# Designing a minibinder against a DUF3168 protein

The target is a DUF3168 domain-containing protein from Micromonosporaceae.

Target sequence: MIREHADAVLALLRAAPGTTALTVYDGAVAEDPVTGRSKPPPYALVYFADADPEEPDSRPLSARPARYVLRAYVHSVGLTATASRSVAERVRAALLNVRPTVAGRQCWPIRREDGQPPQRDDSTGSPVMDRVDVYRLESEPA

Starting binder sequence: SAKEEAEHERLLREAGVLFVEVAEKHPDVKEARRLEREIIAAMEEFENLENPSVEEQQAVLQKIRDLLQQLRDAIARNN

Modelled complex:
């Protein structure tokens, strides 16, 4: 279930509008296969997590487990705060209020749950500005 | 102008490439790390210009180019 929903989110991000393609990574920044070096910003780096099912105990016996919830933790990364915000705005334009397409599912418009201002991140040894926004995808059987 | 903004974006991408090289090959070279901070500050200076003339934009772009050259030279001395 997670793979199909994650792929739909990644497809939306990779189709993000703009004059240049948005570089999008799933869970890890790619390395250049010739040099072995990490790819530089700007980019979006996404982590996916299933949410716990909503309250299920009062459901009728005939009810299917209808609802699937996925969170996308999207890191909008740039060398400057403005570059990070620019990536974040492209992410928002691609995801917010968009209904993704997942085979056999009826998807709701993607919602944004949380966001923080860009923060300096030196943990990889290369200085970047990193802003995290959390997007929520829900679906039910079609 | 659009030309100056496009040049800034190009320089930002070039800086990113050099910063990765510093992190992977020369993480303890103090001059290189100082230059990284100066380059970031100069890029922020460009981004924070309010209604700038082309001459103002070009002055900051030239500062960025000069700092990038200093960083390339520092990397070369330590390769």

Every structure and binding effect here is computed rather than measured, and may be mistaken.

## Around the target's Leu79 loop

Does predicted binding go down after p.Glu9Gln + p.Leu12Phe in the binder?

Prediction: Yes, it goes down, so the starting design remains the running best. On the binder's first helix, Glu9 grazes target Thr20 and Leu12 rests against target Leu79. The replacements remove a charge and add a ring, but the design cannot be reliably placed on the target, so the cause is unclear.

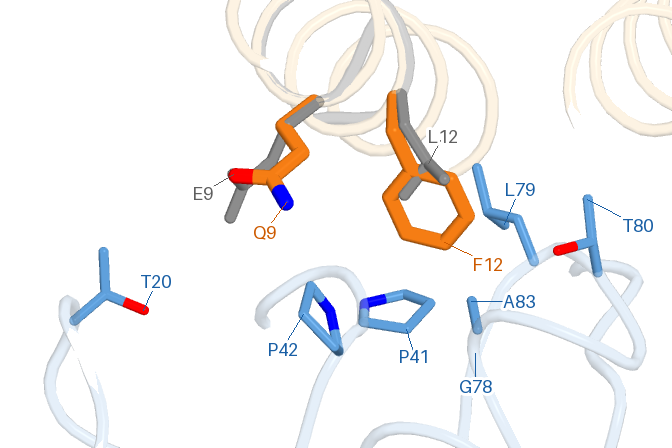
p.Glu9Gln + p.Leu12Phe overlaid on the earlier pose, with old side chains gray, new ones orange and target residues, including Thr20 and Leu79, blue. Here and below, any dashes link polar atoms that lie close in one sampled model; only those that persist from model to model count as bonds in the text.

Does p.Ala15Val + p.Ile40Met retain less predicted affinity than the running best?

Prediction: Yes, it retains less. Binder Ala15 only brushes target Leu79, while Ile40, on the second helix, leans on target Pro127. Both replacements stay hydrophobic, so shape may be the difficulty, though no dependable pose supports that inference.

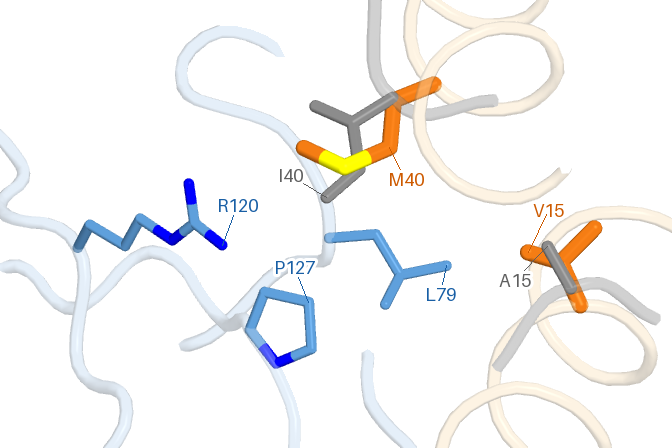
p.Ala15Val + p.Ile40Met with target Leu79, Arg120 and Pro127.

Where does p.Gly16Trp + p.Glu44Leu land relative to the running best?

Prediction: Below it. Binder Gly16 skims target Pro40 and Leu79, and binder Glu44 lies against target Thr80. Tryptophan may need more room than glycine leaves, or leucine may suit a threonine neighbour poorly; the new arrangement is too uncertain to say.

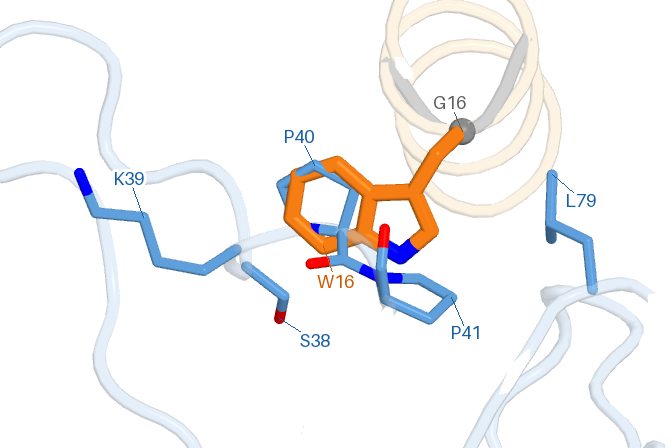
p.Gly16Trp overlaid on the earlier pose, near target Pro40 and Leu79.

Up, down or flat: how does p.Glu9Leu + p.Glu21Gly + p.Glu44Phe affect modelled binding?

Prediction: Down. The binder gives up glutamates beside target Thr20 and Thr80, along with the one that forms a salt bridge to target Arg37. Glycine also tends to loosen a helix. No clear pose emerges, and any of these changes could be responsible.

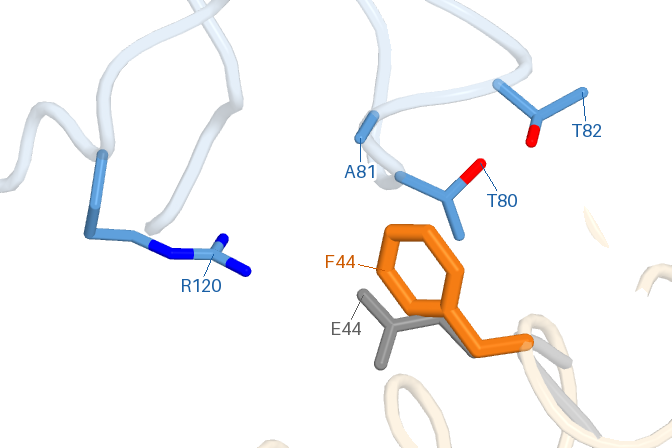
p.Glu44Phe overlaid on the earlier pose, near target Thr80 and Thr82.

What is the impact of p.Ala23His + p.Ile40Asp on predicted binding strength?

Prediction: It decreases. Binder Ala23 sits against target Ser126, and binder Ile40 against target Pro127. Histidine adds bulk and aspartate brings charge toward a nonpolar ring. Either could be costly, but the new contacts are unresolved.

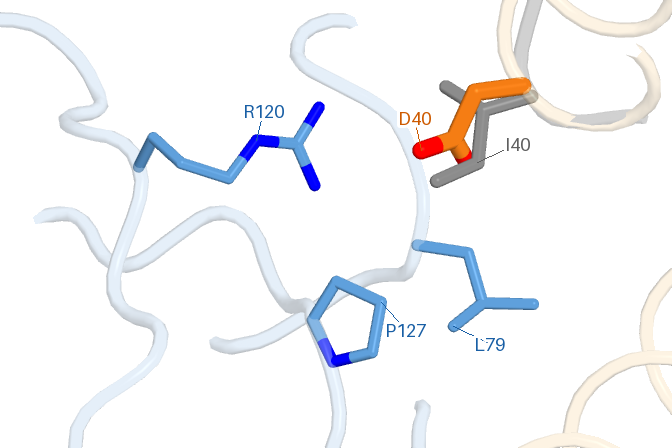
p.Ile40Asp overlaid on the earlier pose, near target Leu79 and Pro127.

After p.Leu12Gln + p.Glu47Tyr, is binding expected to go down?

Prediction: No, it rises greatly, and this design becomes the running best. Binder Gln12 keeps leucine's contact with target Leu79, adds a hydrogen bond to that residue's backbone and reaches target Pro42. Binder Tyr47 gives up glutamate's hydrogen bond to target Thr80 and lies across target Thr82 and Ala83, at the start of a helix. An amide can satisfy exposed backbone and a ring can cover small side chains, so either replacement may contribute.

The rest of the interface shifts too. Binder Ala2 and Glu9 now meet target Thr19 and Pro42, respectively, and binder Arg13 hydrogen-bonds to target Thr23. Binder Phe19, Val20 and Arg33 lose their respective contacts with target Pro127, Pro40 and Gly125.

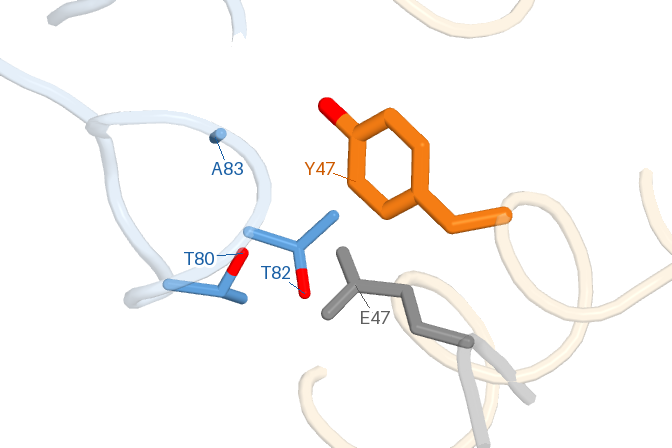
p.Glu47Tyr with target Thr80, Thr82 and Ala83.

## The target's Thr20 loop, prolines and helix edge

Does p.Ala6Pro + p.Glu9Arg + p.Ala15Phe hold less predicted affinity than the running best?

Prediction: Yes, far less. Binder Glu9 hydrogen-bonds to target Thr20 and touches target Pro42, while binder Ala6 and Ala15 graze target Thr20 and Leu79, respectively. Proline disrupts helices, arginine reverses the charge and phenylalanine adds bulk. Without a trustworthy pose, all remain suspects.

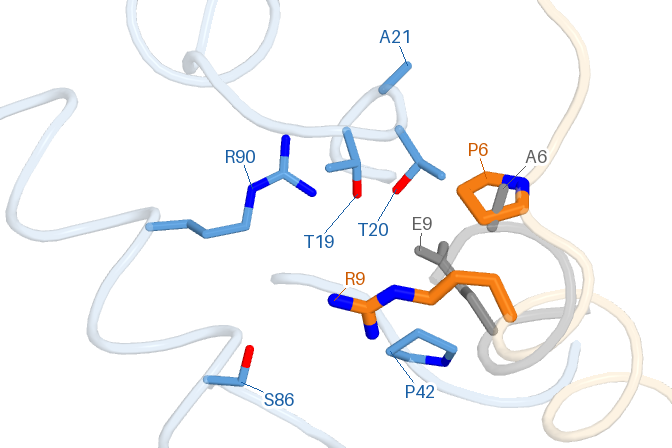
p.Ala6Pro + p.Glu9Arg overlaid on the earlier pose, near target Thr20, Pro42 and Arg90.

Where does p.Ile40Tyr + p.Tyr47Leu stand against the running best?

Prediction: Far below it. Binder Tyr40 turns isoleucine's faint touch on target Thr80 into firm contact and hydrogen-bonds to the backbone of target Ala81. Binder Leu47 still meets target Thr82 and Ala83. These contacts do not explain the drop, although losing the ring at binder position 47 may matter.

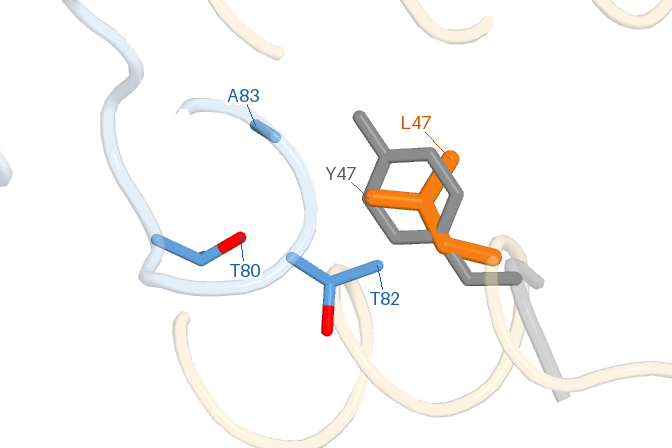
p.Tyr47Leu with target Thr80, Thr82 and Ala83.

Does p.Ala2Ile + p.Arg13Tyr send computed binding up or down, or leave it flat?

Prediction: Sharply down. Binder Ala2 touches target Thr19. Binder Arg13 lies along target Pro40 and Pro42, hydrogen-bonding to target Thr23 and the Pro42 backbone. A rigid tyrosine probably cannot copy that flexible reach, but the new placement is uncertain and isoleucine may share the blame.

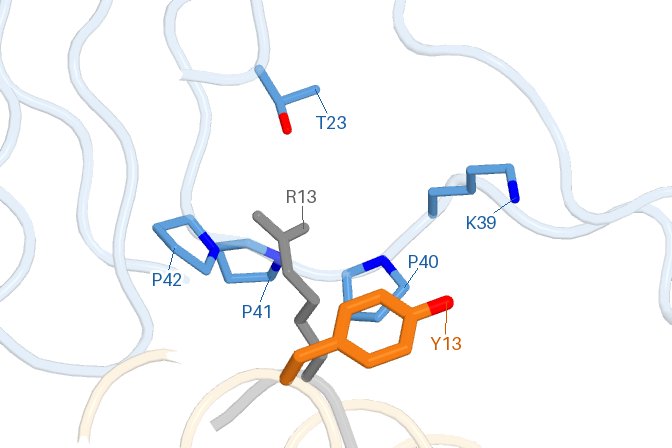
p.Arg13Tyr with target Thr23, Pro40 and Pro42.

## The flanks and the target's Thr82 patch

What does p.Phe19Tyr + p.Ala23Val do to expected binding strength?

Prediction: It decreases greatly. Binder Phe19 rests on target Leu79, and binder Ala23 on target Ser126. The design finds no convincing pose. A hydroxyl may be unwelcome at a hydrophobic contact, or branched valine may fit the helix less well than alanine.

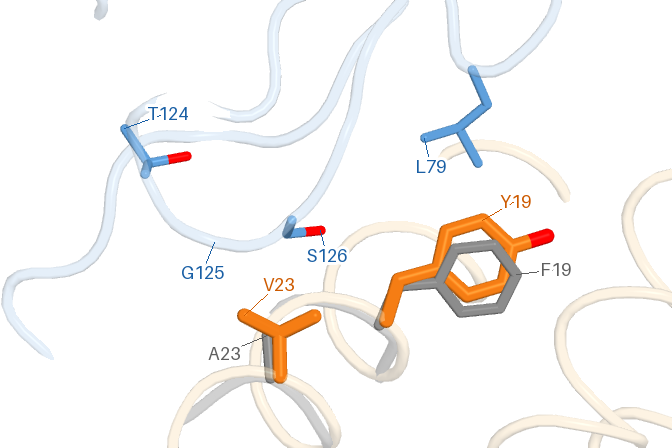
p.Phe19Tyr + p.Ala23Val overlaid on the earlier pose, near target Leu79 and Ser126.

Does modelled binding fall after p.Val17Ala + p.Ala23Val?

Prediction: Yes, it falls. Shortening binder Val17 leaves only a faint touch on target Pro40. Binder Val23 loses alanine's contact with target Ser126 and merely skims target Gly125 and Pro127. Both designs containing Val23 fare worse, though neither tests it alone.

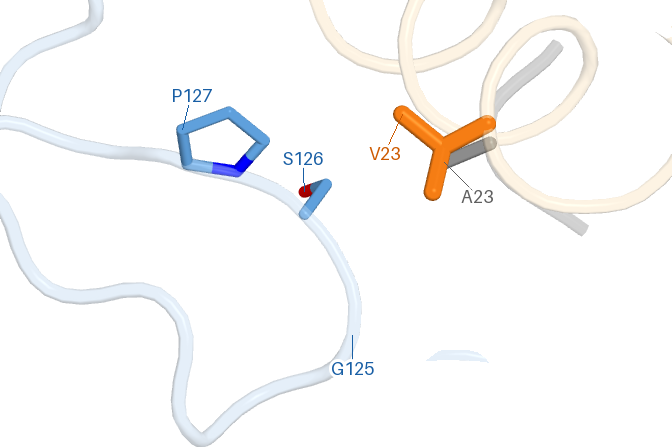
p.Ala23Val with target Gly125, Ser126 and Pro127.

Does p.Glu5Asp + p.Val17Thr + p.Met43Leu retain less computed affinity than the running best?

Prediction: No, it holds more and becomes the running best. Binder Asp5 keeps glutamate's contact with target Thr19 and adds a hydrogen bond, perhaps because the shorter chain positions its carboxylate better. Binder Thr17 loosens the contact with target Pro40, and binder position 43 trades a light touch on target Thr80 for one on Leu79. The hydrogen bond is a plausible reason, but its effect is not isolated.

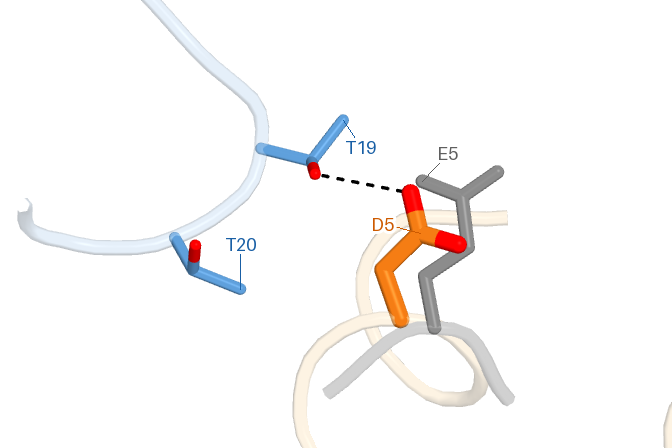
p.Glu5Asp with target Thr19 and Thr20.

Where does p.His8Tyr + p.Glu24Lys + p.Tyr47Glu land relative to the running best?

Prediction: Far below it. Binder position 8 has no lasting contact either way. Binder Lys24 swaps a salt bridge with target Arg37 for one with target Glu31, plus a hydrogen bond to the target's Gly36 backbone. Binder Glu47 regains its bond to target Thr80 but leaves target Ala83.

Elsewhere, binder Phe19 and Ala23 gain contacts along target Gly125 to Pro127, while binder Asp5 and Glu9 lose their hydrogen bonds to target Thr19 and Thr20. The gains apparently do not repay the losses.

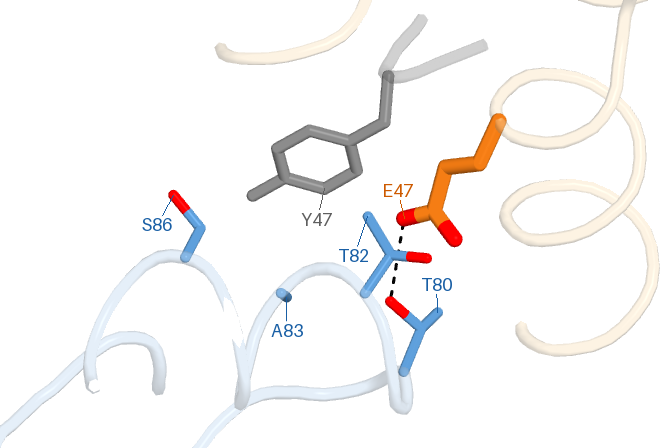
p.Tyr47Glu with target Thr80, Thr82 and Ala83.

Up, down or flat: where does p.Phe19Leu + p.Tyr47Leu take predicted binding?

Prediction: Steeply down. Binder Leu19 loses phenylalanine's hold on target Leu79. Binder Leu47 still touches target Thr82 and Ala83, and binder Glu44 gains contact with that threonine. Leucine may offer too little surface to stand in for these rings, though the two effects cannot be separated.

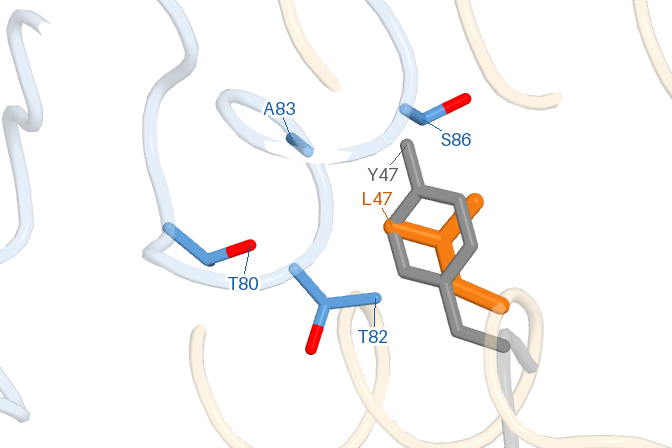
p.Tyr47Leu with target Thr82, Ala83 and Ser86.

What is the impact of p.Ala2Ser + p.Glu24Gln on modelled binding strength?

Prediction: It decreases. Binder Ser2 meets target Thr19 as alanine does. Neutral Gln24 on the binder cannot keep the salt bridge and only grazes target Arg37, which makes the lost charge pairing the likelier explanation.

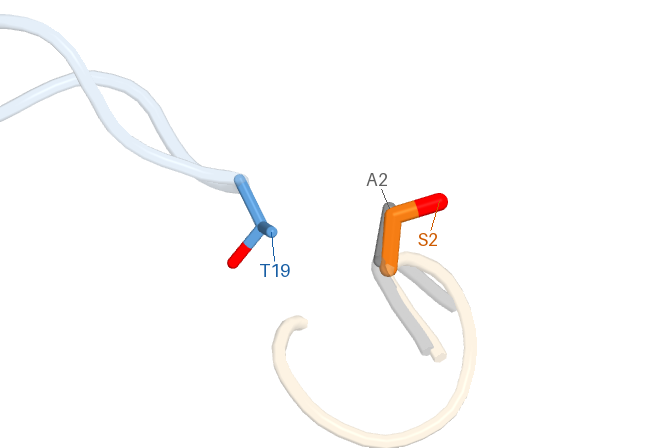
p.Ala2Ser with target Thr19.

## Polar contacts and their surroundings

Does predicted binding drop after p.Glu9Asn + p.Arg13Trp?

Prediction: Yes, by a wide margin. Binder Glu9 and Arg13 hydrogen-bond to target Thr20 and Thr23, respectively, and both lean on target Pro42. Shorter asparagine and bulky tryptophan probably cannot rebuild this network, though no reliable pose shows what they do.

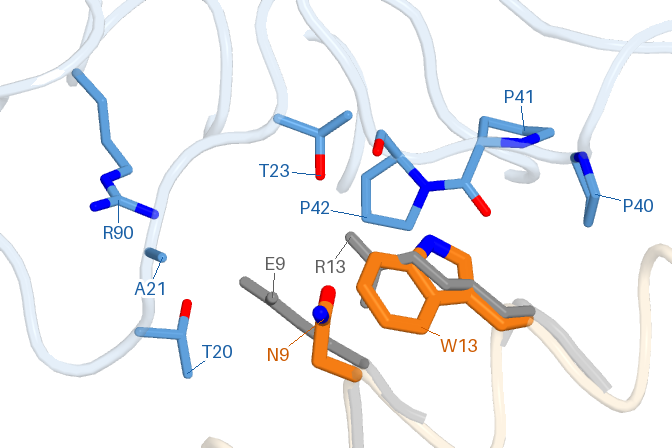
p.Glu9Asn + p.Arg13Trp with target Thr20, Thr23 and Pro42.

Does p.Ala2Phe + p.Gln12Lys + p.Tyr47Glu keep less expected affinity than the running best?

Prediction: Yes, much less. The binder gains bulk beside target Thr19, loses the amide that bonds to the target's Leu79 backbone, and loses the ring covering target Thr82 and Ala83. Its position on the target becomes uncertain, so no single cause can be picked out.

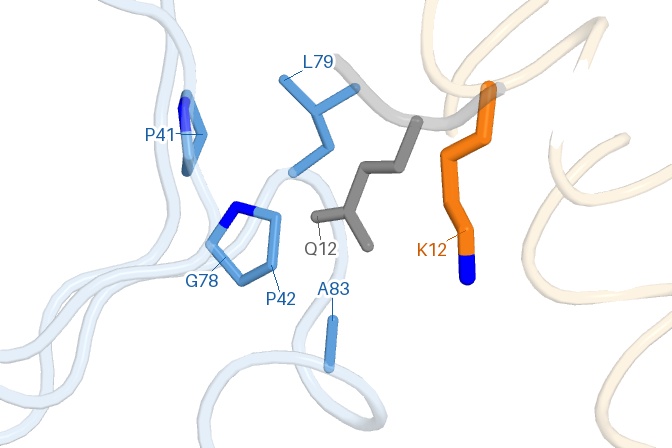
p.Gln12Lys with target Pro42, Gly78 and Leu79.

Where does p.Arg33Lys + p.Asn48Ala stand relative to the running best?

Prediction: Above it, and this design becomes the running best. Both positions lie on the binder's second helix, and neither keeps a consistent contact with the target before or after. The contacts therefore do not explain the gain. Alanine favors helices more than asparagine does, so a steadier helix is one possibility.

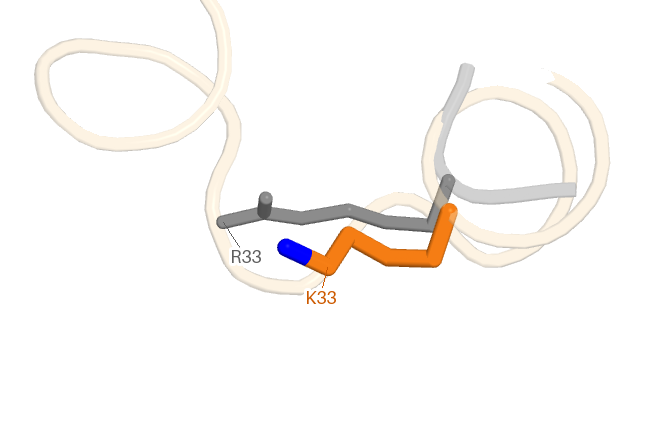
p.Arg33Lys, with no target residue near enough to draw.

Up, down or flat: how does p.Gln12Asn + p.Glu44Ile affect computed binding?

Prediction: Far down. Binder Gln12 bonds to the target's Leu79 backbone, and binder Glu44 by now hydrogen-bonds to target Thr80 and Thr82, including the latter's backbone. Asparagine may be too short to reach, and isoleucine's side chain cannot form hydrogen bonds. Either could account for the loss, but the new pose is unresolved.

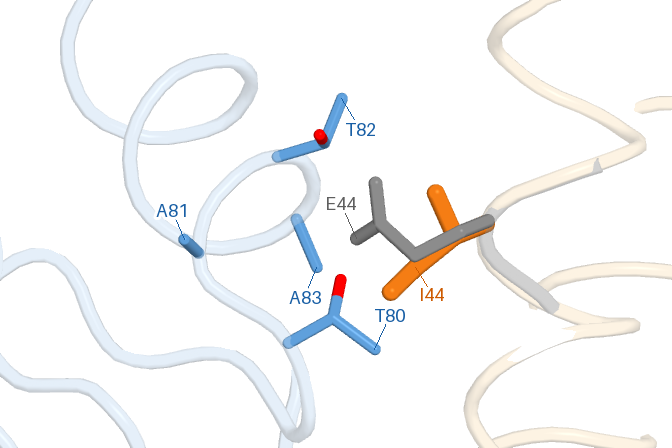
p.Glu44Ile overlaid on the earlier pose, near target Thr80 and Thr82.

## The whole interface

The best design overall carries p.Glu5Asp + p.Leu12Gln + p.Val17Thr + p.Arg33Lys + p.Met43Leu + p.Glu47Tyr + p.Asn48Ala. It is predicted to bind far better than the start, and its interface is modelled with confidence.

Final binder sequence: SAKEDAEHERLQREAGTLFVEVAEKHPDVKEAKRLEREIIAALEEFYALENPSVEEQQAVLQKIRDLLQQLRDAIARNN

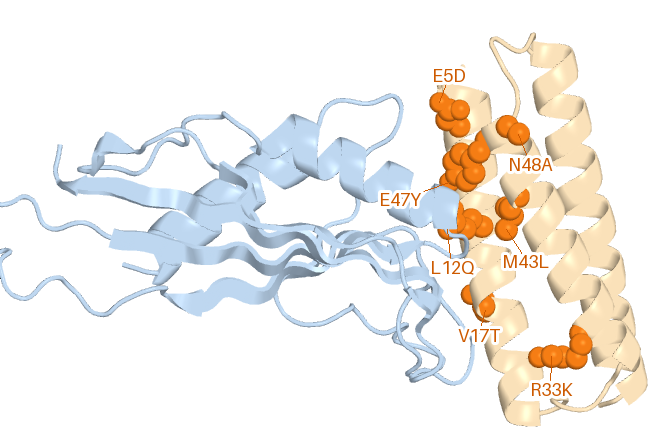
The final complex, with the target pale blue, the binder pale orange and side chains that differ from the start as orange spheres.

What does this target want from a binder? Because every design combines replacements, preferences at single positions are inferences. On the binder's first helix, the predictions favor polar side chains that both lie against the target's loops and hydrogen-bond to them: Asp5 at target Thr19, Glu9 at target Thr20, Gln12 at the target's Leu79 backbone, and Arg13 at target Thr23 and Pro42. Further along, they favor aromatic Phe19 against target Leu79 and acidic Glu24 opposite target Arg37.

On the binder's second helix, they favor hydrophobic Ile40 against target Leu79 and Thr80, the Glu44 carboxylate at target Thr80 and Thr82, and the Tyr47 ring over target Thr82 and Ala83.

The predictions disfavor designs that trade that ring for leucine or glutamate, put aromatics at binder position 13, or remove the acids at binder positions 9, 24 and 44. They also disfavor designs that enlarge binder Ala15, Gly16 or Ala23, or place proline in the first helix.